# Reading a minibinder's interface with a bacterial repressor

The target is a metal-sensitive transcriptional repressor from bacteria, and the binder is a helical miniprotein of 80 residues.

Target sequence: MKHKPKHKLISDPKESKNLILRLKKIEGQIRGIQGMIENEKYCDDVLNQISSVKSALDGVSRGLLKSHIRTCVTERIRGNDSKILEEFMTTVGYILR

Starting binder: LERLWNILVEAKNQPEKREEARREFERELRREKARGVSRSSLETLRDGVEMARDLLRHFGEEERAAIFEDALRIIDEVLA

A model of the two together, with the target as the first chain:
């Protein structure tokens, strides 16, 4: 039995491209952290870099949340899909973890 | 911040406890501010709360939206 397709997370290609570029930068930051650990850098320097990565990921999460809500609101004007509220509440909970 | 969000999610289903939930939310938010929660995390919470209010209003759920409106005012006071 196939599941119904979910709504598209991001409908604007410019938003998708921007988020992907931000994730690529974060990937590089993570590789930098790996190198710092291999070179036995001071713990507080590594933790500072980890904090920077966490902040950058928060920004990506905010971008995704805004894009998702904009899409859901725009597509839902025509219908009453009570599942959109439940999905939204769950999504925000995960992002705020 | 998930705890803060869960206070609101639970309270929207118990409108008779709105004032209790509002006080609990404010108390917890000030604790997170004192612990040094990032402004970015608080802004993410605010965005989620604002969107929840708007979505509930769109469905005509004004009473349930009210707790999210209360929370917006509290968050804005903390961010000011």
């Amino acid at each position: 039995m196939k599941h119904k397709p979910k709504h598209k997370l991001i409908s604007d290609p410019k938003e998708s491209k921007n988020l992907i570029l931000r994730l690529k930068k974060i990937e590089g930051q993570i590789r930098g952290i790996q190198g710092m650990i291999e070179n036995e850098k001071y713990c507080d320097d590594v933790l500072n870099q980890i904090s920077s990565v966490k902040s950058a990921l928060d920004g990506v999460s905010r971008g995704l949340l805004k894009s998702h809500i904009r899409t859901c609101v725009t597509e839902r004007i025509r219908g009453n899909d009570s599942k959109i509220l439940e999905e939204f509440m769950t999504t925000v909970g995960y992002i705020l973890r | 911040l998930e705890r803060l969000w869960n206070i609101l999610v639970e309270a929207k289903n118990q409108p008779e406890k709105r004032e209790e939930a509002r006080r609990e939310f404010e108390r917890e938010l000030r604790r997170e501010k004192a612990r040094g929660v990032s402004r970015s995390s608080l802004e993410t919470l605010r965005d989620g709360v604002e969107m929840a209010r708007d979505l509930l209003r769109h469905f005509g759920e004004e009473e349930r939206a009210a707790i999210f409106e209360d929370a917006l005012r509290i968050i804005d006071e903390v961010l000011a």

The site lay on helices toward the target's C-terminus. It included a hydrophobic patch formed by I69, I84, L85, F88, M89, V92 and L96, along with the basic residues R62, K66 and R97. The starting binder faced it mainly with helices 1 and 3.

All structures were predicted, and every effect on binding was computed from them rather than measured. Each variant was compared with the parent sequence, meaning the best design up to that point. Swaps always refer to binder residues.

## 1. W5V + G48Y + M51W

W5 lay against target F88, M89, V92 and L96 and hydrogen-bonded to the M89 backbone. G48 grazed target L65, F88 and V92, while M51 met K66, I69 and F88.

The combination was predicted to impair binding and was dropped. No reliable bound structure emerged. Valine lacks tryptophan's broad ring and hydrogen-bond donor, and the two new aromatics may have crowded the interface, but these effects could not be separated.

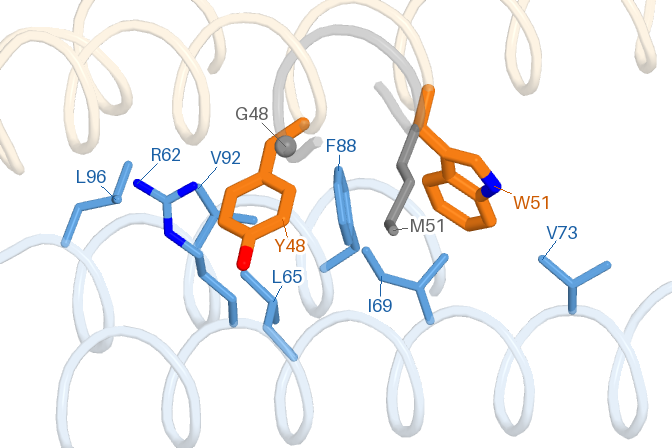
M51W and G48Y near target L65, I69, F88 and V92, with old side chains in gray, new ones in orange and target residues in blue. Each close-up shows one of several predicted models, with close polar atoms joined by dashes; the text goes by what most predictions agree on, which may be fewer bonds.

## 2. D47I + A52K

D47 formed salt bridges with target R62 and K66, and A52 rested against target F88.

This variant was expected to be a weaker binder, and its placement on the target was uncertain. Isoleucine cannot form salt bridges, and lysine probably brought too much length and charge to a hydrophobic spot. Either swap could have been responsible.

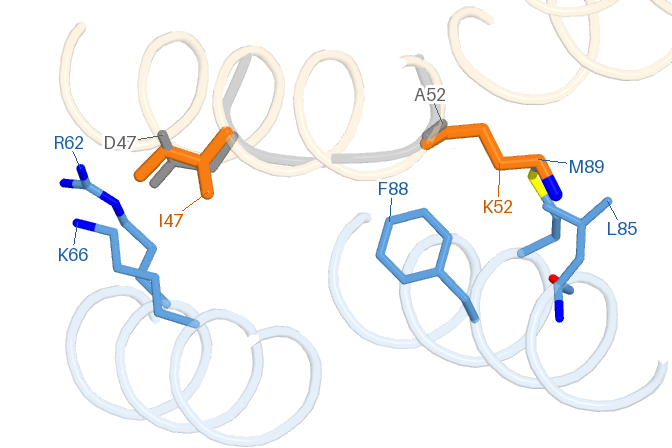
D47I and A52K laid onto the parent's pose, with target R62, K66, L85, F88 and M89.

## 3. V9I + L55K + F59L

All three original residues made nonpolar contacts with the target: V9 with M89, L55 with L85 and F88, and F59 with I84.

Together the swaps were predicted to impair binding, and the model gave no trustworthy complex. L55K seemed the likeliest cause, since burying a charge among hydrophobic side chains is costly, though it was not tested alone.

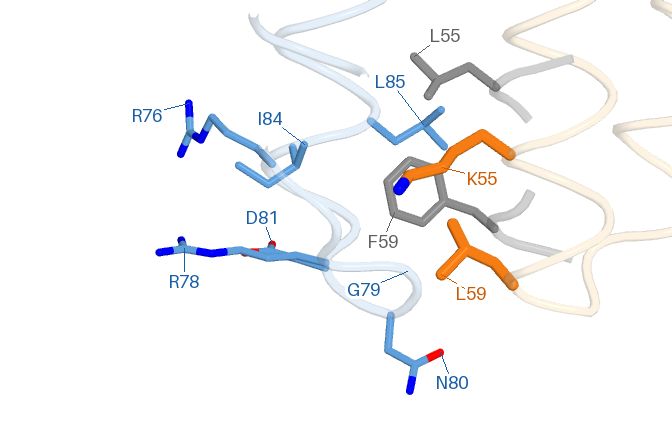
L55K and F59L with target R76, D81, I84 and L85.

## 4. V9F + L45M

V9 touched target M89, and L45 leaned on target L96.

A weaker binder was expected from this pair, with no dependable binding geometry. Both swaps kept the side chains hydrophobic, which suggested that size or shape mattered at one or both positions.

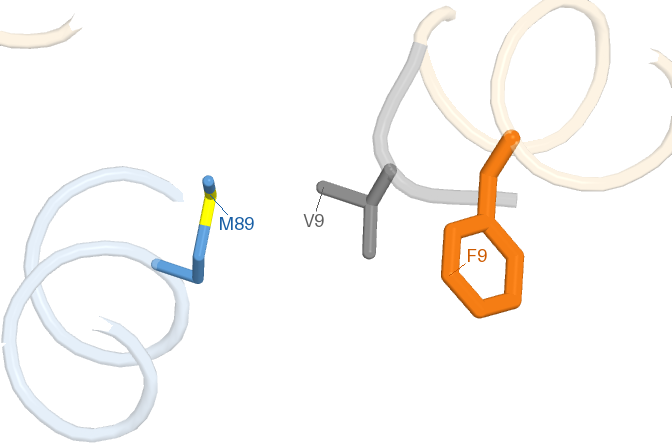
V9F laid onto the parent's pose, beside target M89.

## 5. I7R

I7, in helix 1, had no consistent contact with the target.

Arginine here was predicted to impair binding, leaving the complex poorly defined. Interface contacts did not explain this. The isoleucine may have supported the binder's own fold.

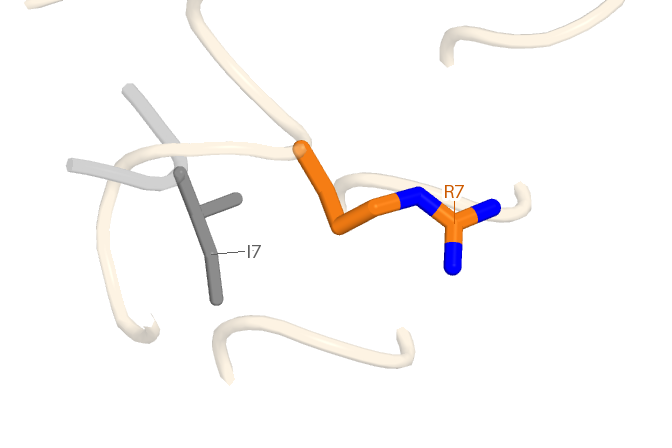
I7R laid onto the parent's pose, with no target residue close enough to draw.

## 6. L55N + F68V

L55 sat against target L85 and F88, while F68 reached from helix 4 to target M89.

The variant was expected to be a weaker binder and could not be placed with confidence. A polar asparagine and a small valine would both offer less nonpolar surface, probably leaving the target's patch less well covered.

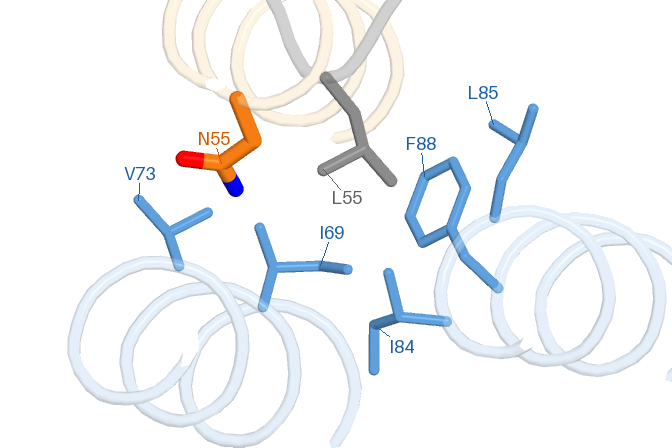
L55N laid onto the parent's pose, with target I69, I84, L85 and F88.

## 7. E2R + S40D + H58R

E2 made a backbone-to-backbone hydrogen bond with target L96 and touched R97. S40 brushed target D58 and R62, and H58 contacted target I77.

Predicted binding was essentially unchanged, so the parent sequence stayed. R2 now lay against target G93, without the L96 hydrogen bond. D40 gained a salt bridge to target R62, and R58 only skimmed V73 and I77. Gains and losses may have cancelled.

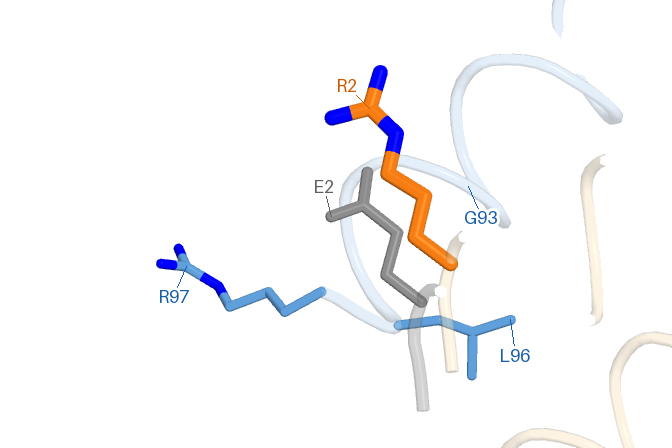
E2R with target G93, L96 and R97.

## 8. A52R

A52 presented only a methyl group to target F88.

This single swap was predicted to impair binding, and no convincing complex formed in the model. The position apparently could not accommodate a long, charged side chain. That made A52K a plausible contributor to the result of variant 2.

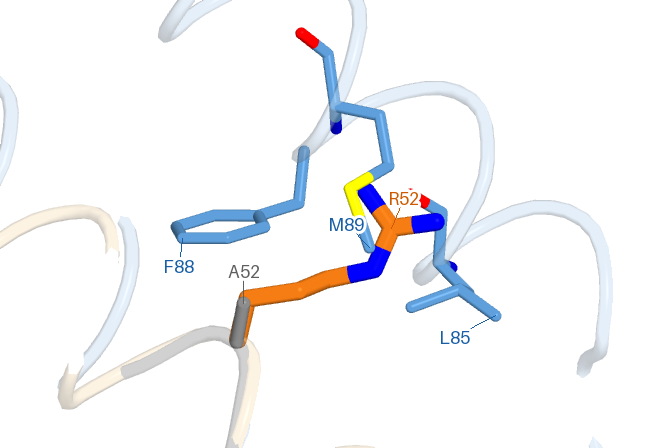
A52R laid onto the parent's pose, with target L85, F88 and M89.

## 9. W5M + L45F

W5 spanned target F88, M89, V92 and L96, and L45 shared the contact with L96.

The pair was expected to make a weaker binder, with an unresolved binding mode. Methionine can replace neither tryptophan's flat surface nor its side-chain hydrogen bond, and phenylalanine may have been too bulky at position 45.

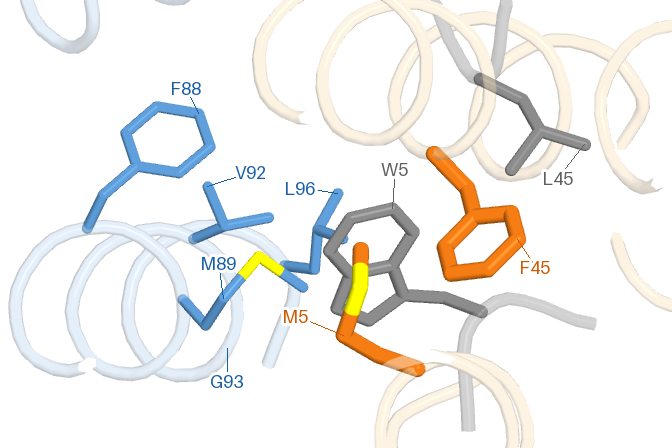
W5M and L45F with target F88, M89, V92 and L96.

## 10. K12F + E43Y + A52Y

K12 lay along target M89, E43 formed a salt bridge with target R62, and A52 touched target F88.

These aromatic swaps were predicted to impair binding and yielded no credible arrangement of the two chains. Crowding at position 52 would fit the earlier results there, although losing the E43 charge or altering K12 could also have mattered.

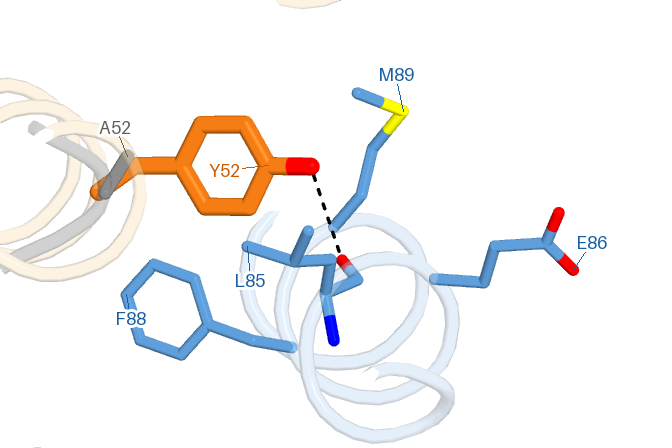
A52Y with target L85, E86, F88 and M89.

## 11. L1F

L1, in the loop at the binder's N-terminus, contacted target L96.

With phenylalanine there, the design was expected to be a weaker binder, and its docking was uncertain. The contacts gave no clear reason, though a rigid ring may fit beside L96 less readily than leucine.

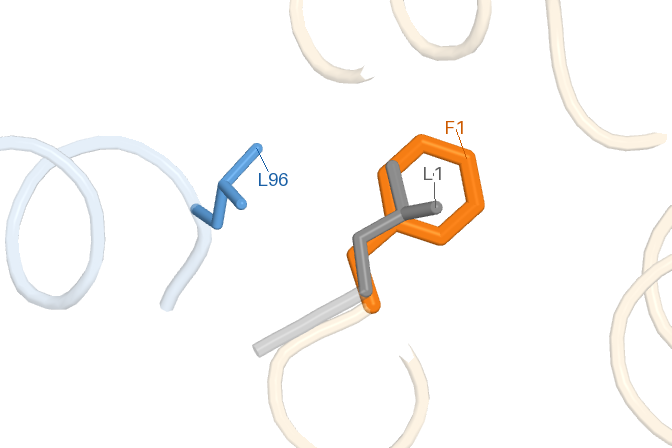
L1F beside target L96.

## 12. E2Q + S41R + H58R

E2 had its backbone hydrogen bond to target L96 and its contact with R97. S41 only just reached target L96, and H58 rested on target I77.

This set was predicted to improve binding greatly and became the parent sequence. R41 hydrogen-bonded to the backbones of target I95, L96 and R97 and lay against L96. Q2 kept the contacts of E2 and added a hydrogen bond to the target G93 backbone, while R58 merely grazed V73. Elsewhere, S40 engaged target S55 and D58, but the W5 contact with F88 and the D47 bridge to K66 were lost.

Arginine and glutamine can both donate hydrogen bonds to the carbonyls exposed where a helix ends, which probably explained the gain. H58R, also present in the neutral variant 7, seemed a less likely source, but no swap was isolated.

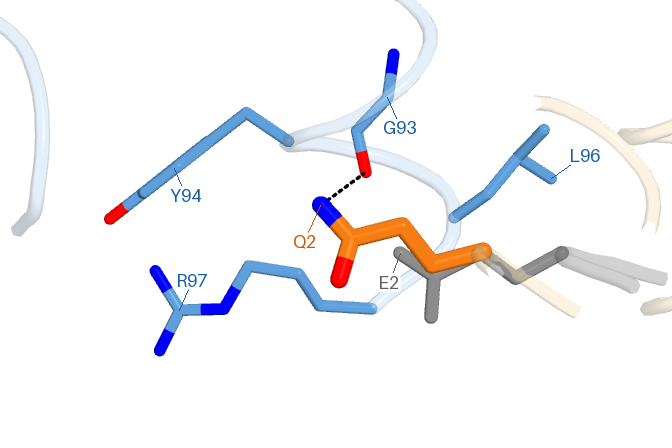
E2Q with target G93, Y94, L96 and R97.

## 13. D47L + A52G

In the new parent, D47 formed a salt bridge with target R62, and A52 touched target M89.

The variant was expected to be a stronger binder, and both swaps were carried forward. L47 lay against target R62, L65 and K66, while G52 made only faint contact with F88. W5 regained target F88, and T44 and the backbone at S40 formed hydrogen bonds with target R62.

Arginine and lysine have long nonpolar stems that leucine can cover, and glycine may have let the helices settle closer. Either could account for the gain. Isoleucine at 47 had appeared only alongside A52K, so variant 2 did not contradict this reading.

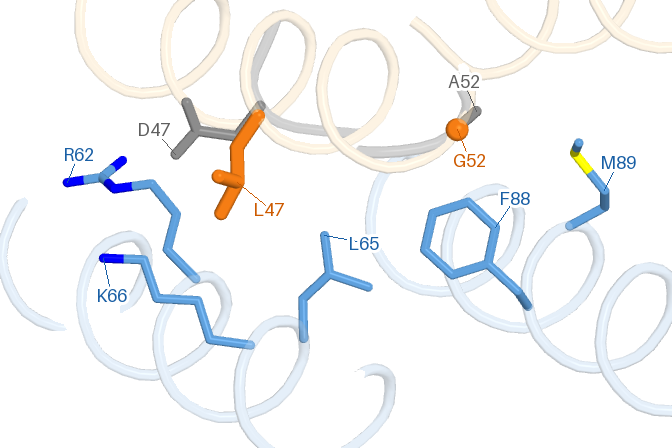
D47L and A52G with target R62, L65, K66, F88 and M89.

## 14. I75V

I75, in helix 4, made no lasting contact with the target.

Shortening it to valine was predicted to improve binding, and the swap joined the parent sequence. V75 also stayed off the target, and the only interface change was that L47 lost touch with target L65. The contacts did not explain the gain, which may have come from packing within the binder.

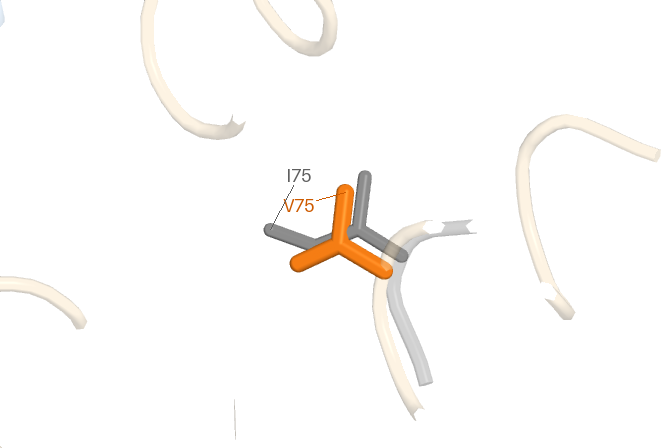
I75V, with no target residue near enough to be drawn.

## 15. K12Y + S40D + L47E

K12 touched target M89. S40 contacted target S55 and hydrogen-bonded with D58 and R62, and L47 covered target R62 and K66.

A much weaker binder was expected, so the parent was kept. Y12 still met target M89, and E47 formed salt bridges with R62 and K66. However, D40 kept only glancing contacts, E43 lost its bridge to target R62, and Q2 lost its backbone bond to L96.

The new salt bridges apparently did not repay these losses. S40D had been tolerated in variant 7, but here it displaced hydrogen bonds that S40 had since acquired.

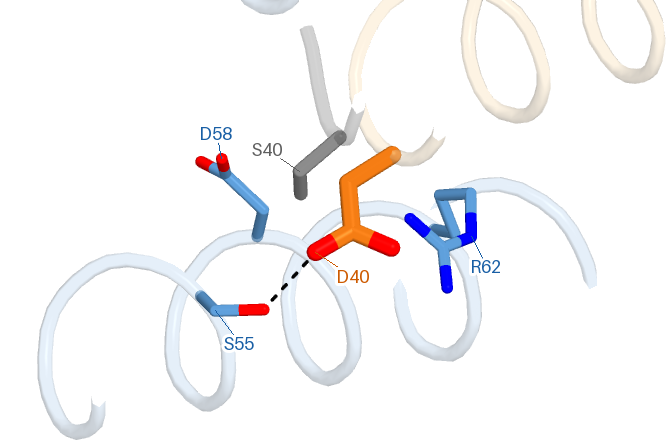
S40D with target S55, D58 and R62.

## 16. Q2E + L47D

These swaps restored the starting residues. Q2 had a backbone hydrogen bond to target L96 and touched R97, while L47 lay across target R62 and K66.

The reversal was predicted to impair binding severely. E2 formed a salt bridge with target R97, D47 with R62, and K12 with E86, yet S40 and T44 lost their hydrogen bonds to R62. As in variant 15, exposed charge pairs seemed a poor trade for close packing and hydrogen bonds, perhaps because water competes for charged groups.

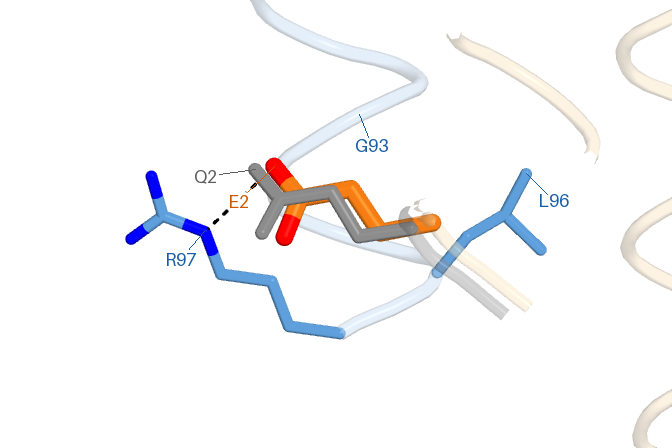
Q2E with target G93, L96 and R97.

## 17. L1A + R41F + L55H

L1 touched target L96, R41 hydrogen-bonded to the target backbone from I95 to R97, and L55 rested against target F88.

The result was expected to be a far weaker binder, with no reliable bound structure. Phenylalanine cannot supply arginine's hydrogen bonds, alanine offers less surface than leucine, and histidine adds polarity beside a hydrophobic patch. Any of these could have contributed.

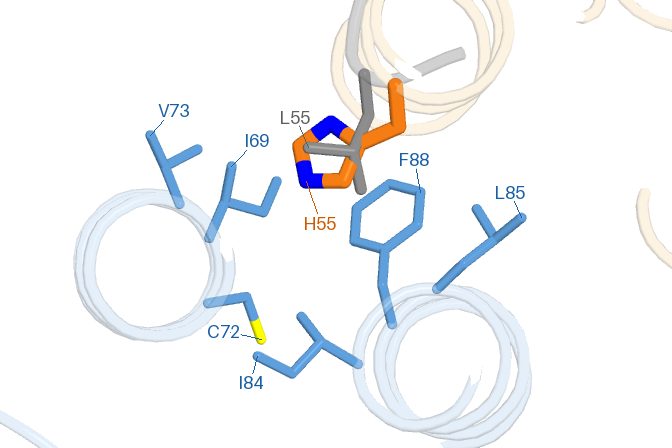
L55H with target I69, V73, I84, L85 and F88.

## 18. W5E

W5 covered target F88, M89, V92, G93 and L96 and hydrogen-bonded to the M89 backbone.

Glutamate alone was predicted to impair binding drastically, and the model no longer settled on a complex. The swap probably left a gap and placed a charge against nonpolar surface. Together with variants 1 and 9, it pointed to W5 as an anchor.

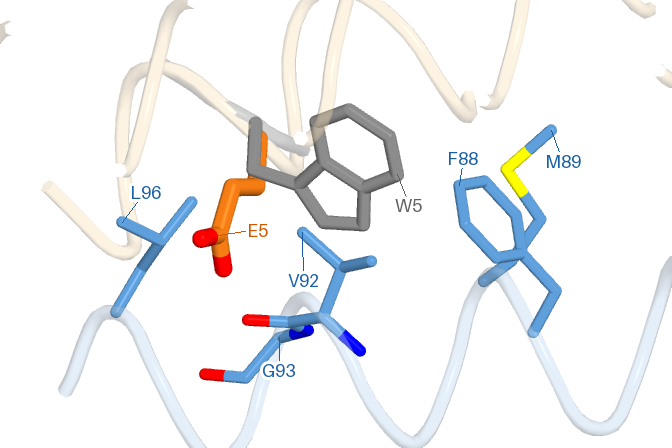
W5E laid onto the parent's pose, with target F88, M89, V92, G93 and L96.

## 19. R41E + G52S + R58Y

R41 held the backbone of target I95, L96 and R97. G52 lightly touched target F88, and R58 did the same with V73.

This variant was expected to be a much weaker binder and was not kept. E41 lost the backbone hydrogen bonds and only brushed target D58, while S52 and Y58 made marginal contacts. W5 also lost target F88, and F59 lost I84. Charged glutamate cannot donate hydrogen bonds to carbonyls, making R41E the likeliest cause, though serine may also have crowded position 52.

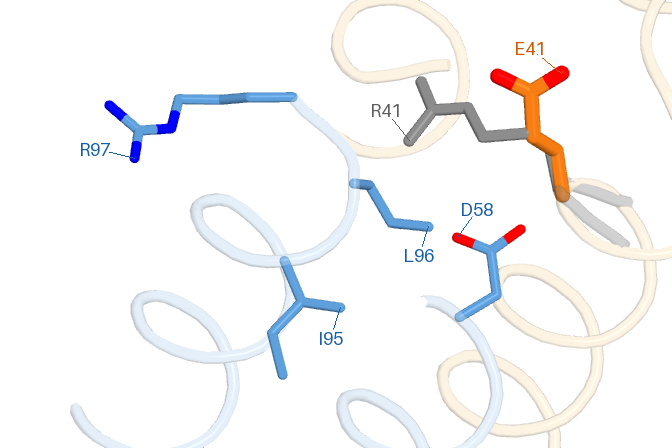
R41E with target D58, I95, L96 and R97.

## The final design and what the target favors

The best design was variant 14, carrying E2Q + S41R + D47L + A52G + H58R + I75V. It had a confidently modelled interface and was expected to be a much stronger binder than the starting sequence.

Final binder: LQRLWNILVEAKNQPEKREEARREFERELRREKARGVSRSRLETLRLGVEMGRDLLRRFGEEERAAIFEDALRIVDEVLA

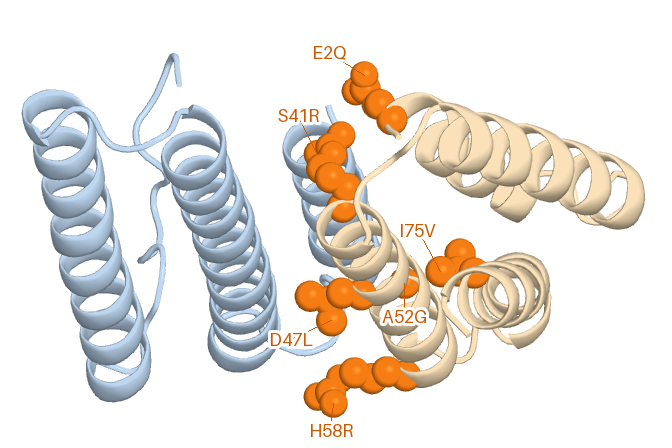
The final complex, with the target in pale blue, the binder in pale orange and side chains that differ from the start as orange spheres.

The predictions favored a close-fitting nonpolar cover for target L85, F88, M89, V92 and L96. Tryptophan at binder position 5 was central, supported by L1, V9, L45, M51, L55, L56, F59 and F68. Position 52 did best as glycine, with alanine tolerated.

At the target's C-terminus, the models favored hydrogen-bond donors for the backbone, chiefly arginine at binder position 41, with neutral glutamine at 2. Around target D58, R62 and K66, they favored small hydroxyl side chains at 40 and 44, glutamate at 43 and leucine at 47. Most of these preferences were inferred from combined swaps.

The predictions argued against replacing W5 or R41, putting bulk at 52 or polarity at 55, enlarging L1 to phenylalanine, and adding acids simply to pair with the target's basic residues. Positions away from the interface also counted, with isoleucine preferred to arginine at 7 and valine to isoleucine at 75.